Side-chain substitutions in a nanobody against a DUF427 protein

The target is a DUF427 domain-containing protein from Alphaproteobacteria.

Target sequence: MTEMAADPSSVPIYPAQSDMQPNARRLLVFVRAAGRVRALCEGETGADSQSALLVCELSHSRVYYFPREDVRLDLLVGVAQTSHCPRKGDASYFAFRAADGPVVAWSYEDPIEKAMPLGGYVAFYEDHVTLDIEG

Starting nanobody, numbered sequentially like the target: QVQLQESGGGLVQPGGSLRLSCAASGTDLRIHLMGWYRQAPGKERELVASIDMFGGTNYAESVEGRFTISRDNVKNTLYLQMNSLKPEDTAMYYCRDLVKNSWGQGTQVTVSS

Co-folded model of the target and the binder:
């Protein structure tokens, strides 16, 4: 017996290892990570999650986003820099340990509706972290 | 080993236009947060415009509607199109890769009144 409790405005999140690809009618595709994903920076674990999202965007790399509760936010300092993406909303940026350092991470704190699954999640520039992906 | 080289500055009359270029090497402009900054004499550097890997942009309020940041991924070059220039836009303009925390040497823009 199955009751559909889906919100009509809900954005689908596909199972791990899905081959679903973005296209002109669906610019963002959200896929569950297959297993544990860690973001490792200078011997520190900056994020460690069993619930990361792989976000696929047309004409862009596939990017892992980490739930905020799985991120070592004490290692990150918000910077004044922002940007606006018409497809996702306003991005906030973070530096590692000190605000005058390099930008290492970003987040869409209040994304637009079609990007809602990544709200508050944190992604990292791989220039500064090594991703350890199980699965 | 990131190198950023600005060009395109110069002397221009109020209301004129300039296009600044920032040629990059040792970094991939497609995937980094990139920005243009400016510094007028006696003032701190300030952000003018930025662009992220997804094409998301931000502009200082003082330049919004007049300046446009863009990039050419084939040439690995960042641009700032500056229209309707005003004397208060006079400054040294710098390109920055915010992910690498690397700066160019700057190009002077002078808008004579």
């Amino acid at each position: 017996m199955t009751e559909m409790a889906a919100d009509p405005s809900s954005v689908p999140i596909y199972p791990a290892q899905s081959d679903m690809q973005p296209n002109a009618r669906r610019l963002l595709v959200f896929v569950r990570a297959a297993g544990r994903v860690r973001a490792l920076c200078e011997g520190e674990t900056g994020a460690d999650s069993q619930s990361a999202l792989l976000v696929c965007e047309l004409s862009h790399s596939r990017v892992y986003y980490f739930p905020r509760e799985d991120v070592r936010l004490d290692l990150l300092v918000g910077v004044a820099q922002t940007s606006h993406c018409p497809r996702k909303g306003d991005a906030s940026y973070f530096a590692f340990r000190a605000a005058d350092g390099p930008v290492v991470a970003w987040s869409y704190e209040d994304p637009i509706e079609k990007a809602m699954p990544l709200g508050g999640y944190v992604a990292f520039y791989e220039d500064h972290v090594t991703l350890d992906i199980e699965g | 080993q990131v190198q950023l080289q600005e060009s395109g500055g110069g002397l221009v009359q109020p209301g004129g236009s300039l296009r600044l270029s920032c040629a990059a090497s040792g970094t991939d402009l497609r995937i980094h947060l990139m920005g243009w900054y400016r510094q007028a004499p006696g003032k701190e550097r300030e952000l003018v415009a930025s662009i992220d890997m997804f094409g998301g942009t931000n502009y200082a309020e003082s330049v919004e509607g007049r300046f446009t940041i863009s990039r050419d991924n084939v040439k690995n070059t960042l641009y700032l199109q500056m229209n309707s220039l005003k004397p208060e836009d006079t400054a040294m303009y710098y390109c920055r890769d915010l992910v690498k925390n690397s700066w160019g040497q700057g190009t002077q823009v002078t808008v004579s009144s």

Structures and binding effects here are computed rather than measured, each verdict reflecting how a model rates the predicted interface.

Trial 1 makes the substitutions D52→V/V99→L in the binder. D52, in CDR2, hydrogen-bonds to target S83 and Y93, while V99, in CDR3, lies against target Y125 and D127 and makes a backbone hydrogen bond to H128. The pair is predicted to impair binding severely, so the starting design remains the incumbent. The variant cannot be placed reliably on the target. One plausible cause is that valine cannot accept the hydrogen bonds that aspartate does.

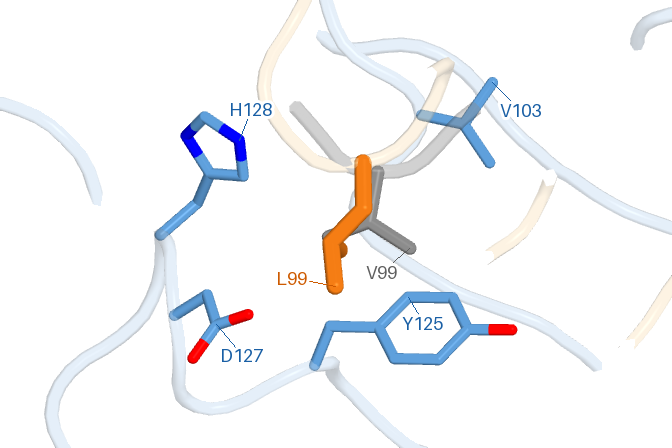
Binder substitution V99→L near target Y125, D127 and H128, with the old side chain in gray, the new one in orange and target residues in blue. Only one of the repeated predictions is pictured each time, with dashes for its possible hydrogen bonds; the description keeps to bonds found in a majority of the models.

Trial 2 is T57→I/N58→G, both in CDR2. T57 pairs its backbone with that of target H84, and N58 rests on target T82. This variant comes out ahead in the prediction and becomes the incumbent. I57 keeps the backbone bond, while G58 only grazes target T82 and S83. No added contact explains the gain, though losing the side chain at 58 may let this segment settle more easily beside the target strand.

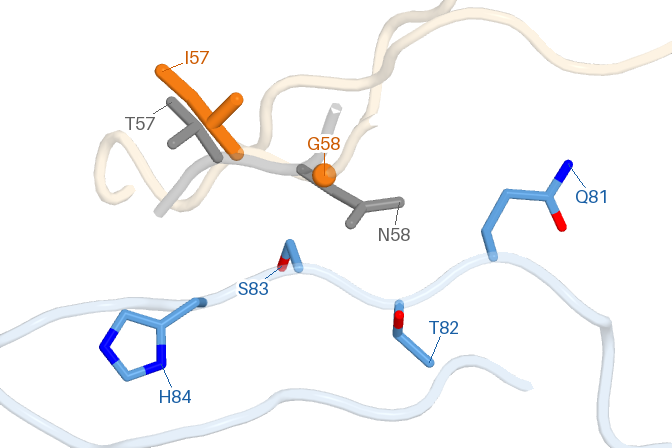
Binder substitutions T57→I/N58→G beside target Q81, T82, S83 and H84.

Trial 3 tests H32→N/F54→I. H32, in CDR1, touches and hydrogen-bonds to target D127. F54, in CDR2, sits among target E57, H60, K88 and W106, with its backbone bonded to R87. The change is expected to hurt badly and is dropped. There is no dependable pose to inspect, but isoleucine may be a poor stand-in for a broad ring that lies against a tryptophan and the carbon chains of charged residues.

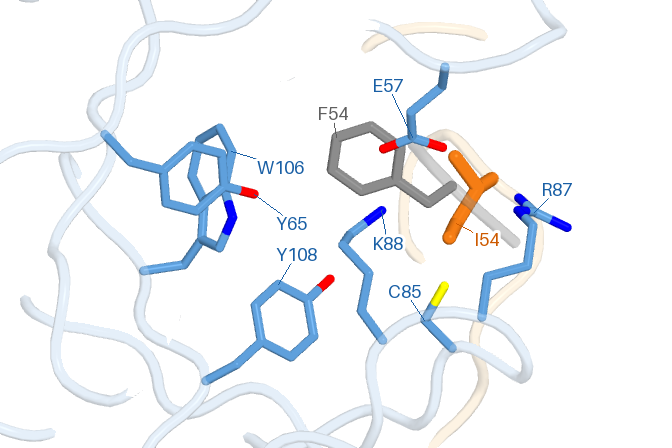
Binder substitution F54→I among target residues including E57, R87, K88 and W106.

Trial 4 introduces D52→L/V99→I. In the incumbent, D52 still bonds to target S83 and Y93, and V99 contacts target Y125, D127 and H128. The prediction puts the variant far behind, and the incumbent stands. Again no reliable complex emerges. Both hydrophobic replacements of D52 end this way, which suggests that its polar bonds matter, although position 99 changes each time too.

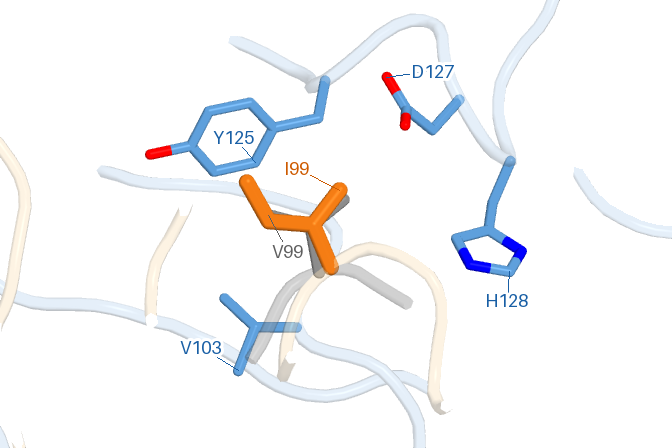
Binder substitution V99→I with target V103, Y125, D127 and H128.

Trial 5 combines I57→V/V99→I. I57 has the backbone bond to target H84, and V99 leans on target Y125 and D127 while bonding to H128. Together they are predicted to impair binding, and neither is kept. Both backbone bonds survive, I99 also reaches target V103, and binder M53 settles on target W106, so the contacts do not explain the loss. Since I99 is compatible with a defined pose here, D52→L is the likelier source of the larger setback in trial 4.

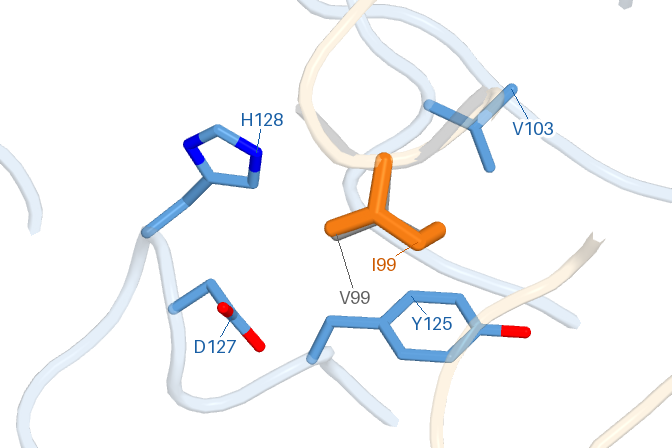
Target V103, Y125, D127 and H128 around binder substitution V99→I.

Trial 6 is M53→F/L98→F. M53, in CDR2, only brushes target H60, W106 and Y125. L98, in CDR3, lies against target Q81 and V103 and pairs with the V103 backbone. These substitutions are expected to hurt a great deal and are discarded. F53 presses on target W106 and Y125, and F98 keeps the leucine's contacts, but binder L33 loses touch with target V103. Two rigid rings may be too bulky to fit without displacing their neighbors.

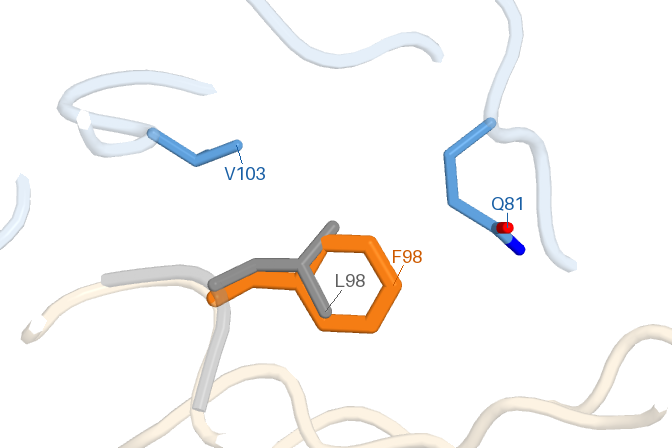
Binder substitution L98→F next to target Q81 and V103.

Trial 7 puts M53→Q/L98→M at the same sites, where M53 skims target H60, W106 and Y125 and L98 contacts target Q81 and V103. The pair is predicted to improve binding and joins the incumbent. Q53 rests on target Y125 and hydrogen-bonds to it. M98 keeps both interactions with target V103 but leaves Q81, and binder D52 trades its bond to target S83 for closer contact with Y93. Glutamine's amide probably suits the partly polar tyrosine, and flexible methionine may fit more easily than leucine, but their contributions cannot be separated.

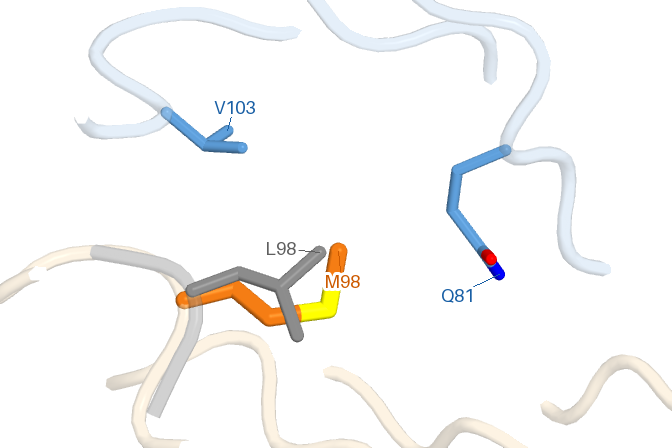
Binder substitution L98→M next to target Q81 and V103.

Trial 8 tries Q53→R/F54→T. Q53 bonds to target Y125, and the F54 ring lies against target E57, K88 and W106. The variant comes out far behind in the prediction and is set aside. R53 forms a salt bridge with target E57 and touches W106, but its positive charge lies close to that of K88. T54 retains the backbone bond to target R87 and touches C85. The salt bridge apparently cannot make up for the charge repulsion, the missing ring and the lost Y125 bond.

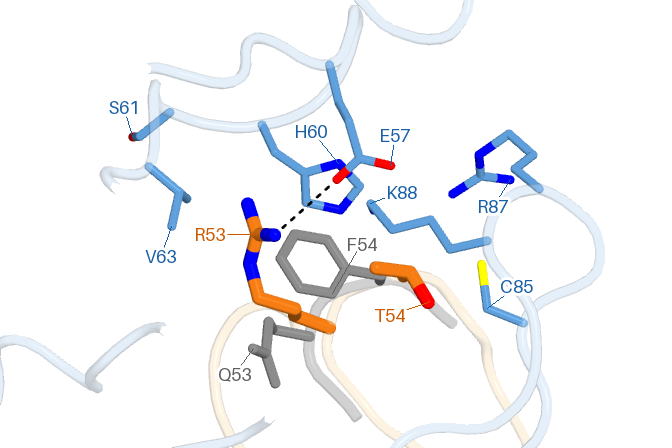
Binder substitutions Q53→R/F54→T with target residues including E57, C85, R87 and K88.

Trial 9 makes F54→E/N101→R. F54 occupies its site by target E57, K88 and W106, and N101, in CDR3, rests on target P102. The change is expected to hurt, so the incumbent stays. E54 gains a salt bridge to target K88 and hydrogen bonds to Y65 and Y108, while R101 bonds to the backbone of target D100 and lies along G101 and P102. However, E54 also sits near the negative target E57. That repulsion, plus the cost of stripping water from a carboxylate, may outweigh the new bonds.

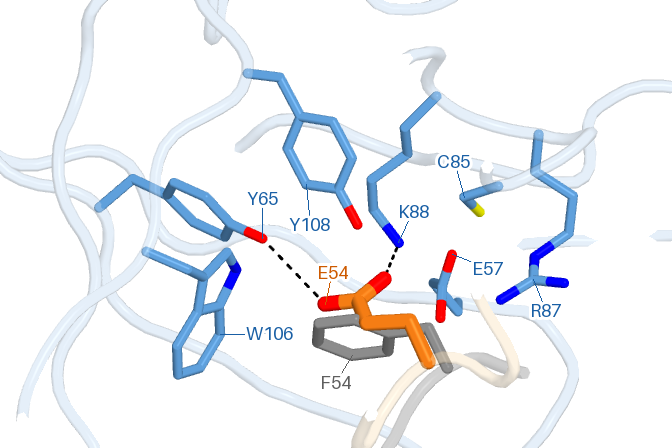
Binder substitution F54→E among target residues including E57, Y65, K88 and Y108.

Trial 10 pairs H32→N/Q53→R. H32 touches and bonds to target D127, and Q53 does the same with target Y125. Binding is predicted to be impaired, and the pair is not carried forward. N32 preserves the hydrogen bond without the ring's close contact, and R53 leaves target Y125 for W106. Either loss could be responsible. Each substitution did worse alongside a replacement of F54, in trials 3 and 8, which hints at the value of that phenylalanine.

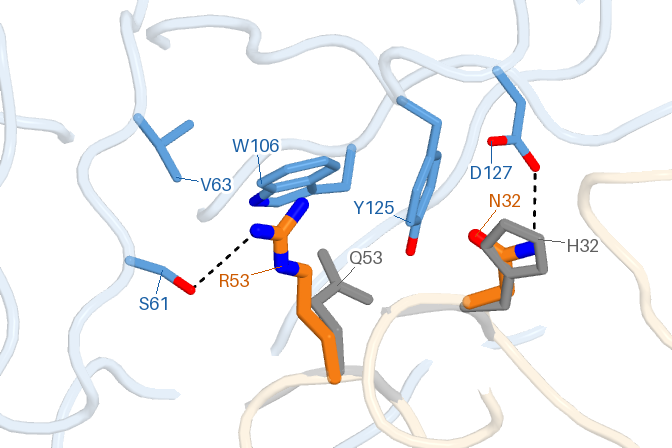
Binder substitutions H32→N/Q53→R with target residues including W106, Y125 and D127.

Trial 11 is Q53→P/I57→T, altering the side chain bonded to target Y125 and the residue paired with the backbone of target H84. The prediction has this variant far behind the incumbent, which is retained. No trustworthy pose is found. The starting design accommodates threonine at 57, so suspicion falls on proline, which lacks glutamine's side-chain amide and may distort CDR2.

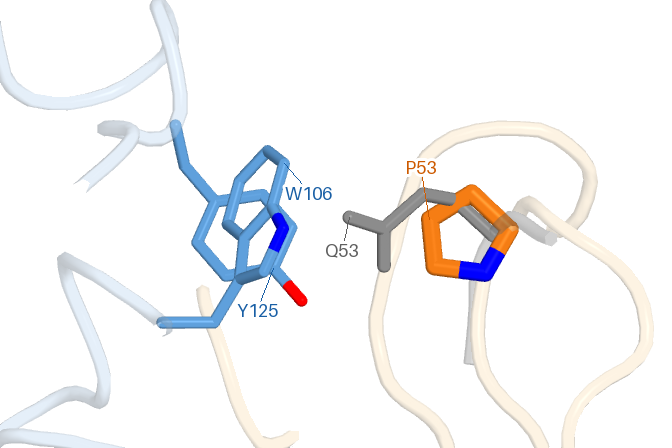
Binder substitution Q53→P beside target W106 and Y125.

Trial 12 restores two starting residues with G58→N/M98→L. G58 makes only glancing contact with target T82 and S83, and M98 holds target V103 through both side chain and backbone. The reversal is expected to hurt and is not adopted. N58 touches and bonds to target T82, and L98 regains contact with target Q81. Nearby bonds shift: binder S50 moves from target Q81 to the T82 backbone, while binder Y37 bonds to target Q81 and binder D52 to target S83. The contacts offer no clear explanation, but the direction agrees with trials 2 and 7.

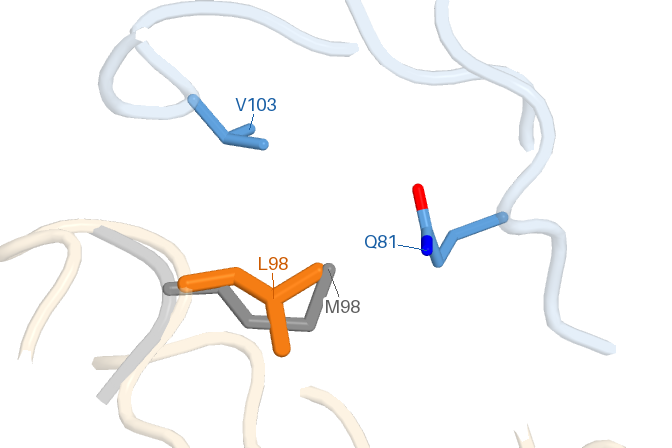
Binder substitution M98→L with target Q81 and V103.

Trial 13 tests I57→R/N101→I. I57 pairs with the backbone of target H84, and N101 sits against target P102. These substitutions are predicted to impair binding, leaving the incumbent unchanged. R57 maintains the backbone bond and I101 covers target G101 and P102, so no lost contact accounts for the result. Isoleucine may favor the extended backbone at 57 more than arginine does, or the target loop may prefer a polar neighbor at 101.

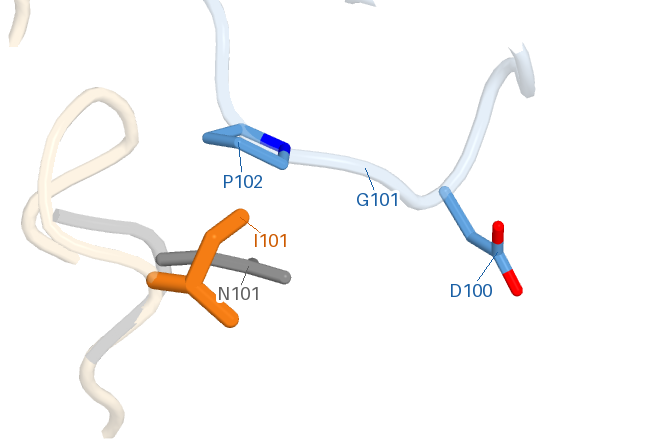
Binder substitution N101→I alongside target D100, G101 and P102.

Trial 14 introduces I31→K/M98→P. I31, in CDR1, scarcely reaches target Y125, while M98 lies on target V103 and pairs with its backbone. The pair is expected to help, and the variant takes over as incumbent. K31 remains peripheral, and P98 keeps both V103 interactions, since proline lacks an amide hydrogen but can still accept a bond through its carbonyl. Binder L33 shifts from target V103 to Q81, and the backbones of binder L33 and M34 gain bonds to target Y125 and Q81, respectively. Proline may stiffen CDR3 and make room for CDR1, though K31 could also contribute.

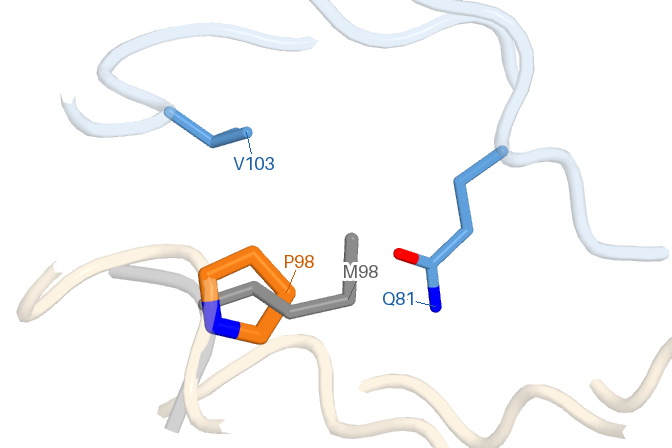
Binder substitution M98→P with target Q81 and V103.

Trial 15 is S50→D/N101→L. S50, in CDR2, touches target Q81 and hydrogen-bonds to it and to the T82 backbone. N101 bonds to the backbone of target D100 and rests on P102. The change is predicted to impair binding greatly and is rejected. With no reliable placement, the reason is conjecture: aspartate brings a charge and cannot donate a hydrogen bond as serine does, and leucine's side chain can make none.

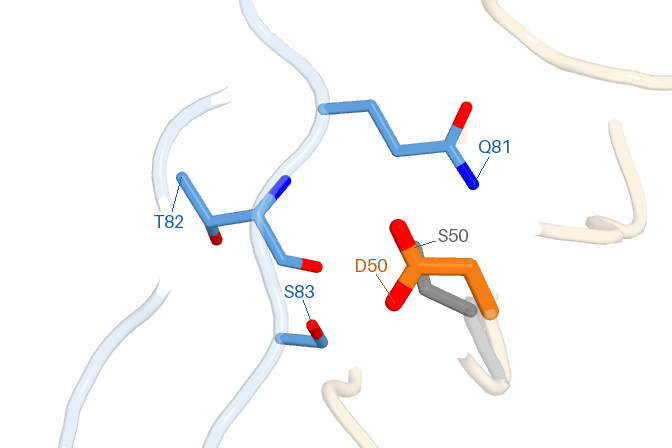
Binder substitution S50→D, overlaid on the earlier design's pose, near target Q81, T82 and S83.

Trial 16 makes M34→N/Q53→V. The backbone of M34, in CDR1, bonds to target Q81, and Q53 touches and bonds to target Y125. This variant falls far behind in the prediction, and the incumbent holds. N34 hardly reaches target Q81, and V53 only skims target H60 and Y125. Binder L33 and S50 also lose their respective bonds to target Y125 and Q81. Valine cannot replace glutamine's hydrogen bond, and because residue 34 usually points into a nanobody's core, a polar replacement may unsettle CDR1.

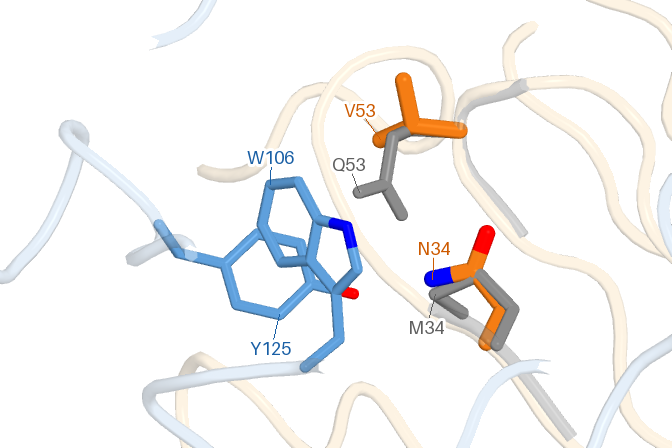
Binder substitutions M34→N/Q53→V with target W106 and Y125.

The best design overall comes from trial 14. It carries I31→K/M53→Q/T57→I/N58→G/L98→P and comes out far ahead of the start in the prediction, with a confidently modelled interface.

Final sequence: QVQLQESGGGLVQPGGSLRLSCAASGTDLRKHLMGWYRQAPGKERELVASIDQFGGIGYAESVEGRFTISRDNVKNTLYLQMNSLKPEDTAMYYCRDPVKNSWGQGTQVTVSS

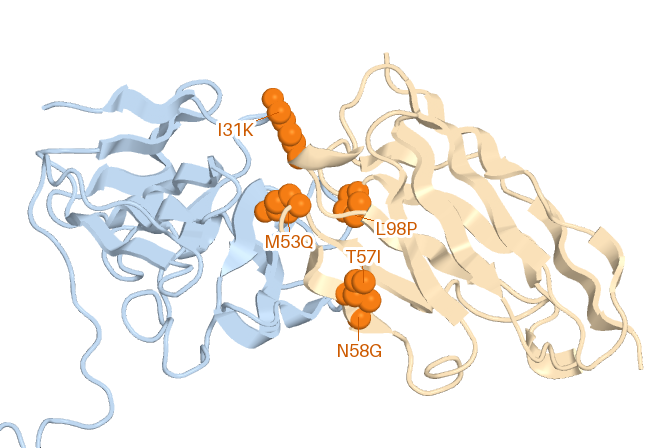
The whole final complex, with the target in pale blue, the binder in pale orange and side chains that differ from the start as orange spheres.

Against this target, the predictions favor a CDR2 that combines specific polar bonds with one aromatic anchor. That means a small hydroxyl at binder position 50 for target Q81 and T82, aspartate at 52 for target S83 and Y93, glutamine at 53 for target Y125, and phenylalanine at 54 against target E57, V63, K88 and W106. Isoleucine at 57 followed by glycine is the preferred combination where the binder pairs with the backbone of target H84.

In CDR3, they favor proline at 98, or else methionine, both of which hold target V103 without pressing on Q81. Binder V99 covers target Y125 and D127, binder K100 forms a salt bridge with that aspartate, and the amide of binder N101 meets the target loop at D100 to P102. In CDR1, H32 also engages target D127, while binder L33 and M34 supply backbone bonds.

The predictions disfavor designs with hydrophobic residues at 52 or 101, no ring at 54, a charge at 50, a polar residue at 34, a larger side chain at 99, rings at both 53 and 98, or arginine, proline or valine at 53. Every trial changes two residues, so these preferences at single positions remain inferences. Several variants gain contacts and still fall behind, which suggests that a new contact is worth having only when it fits the interactions already in place.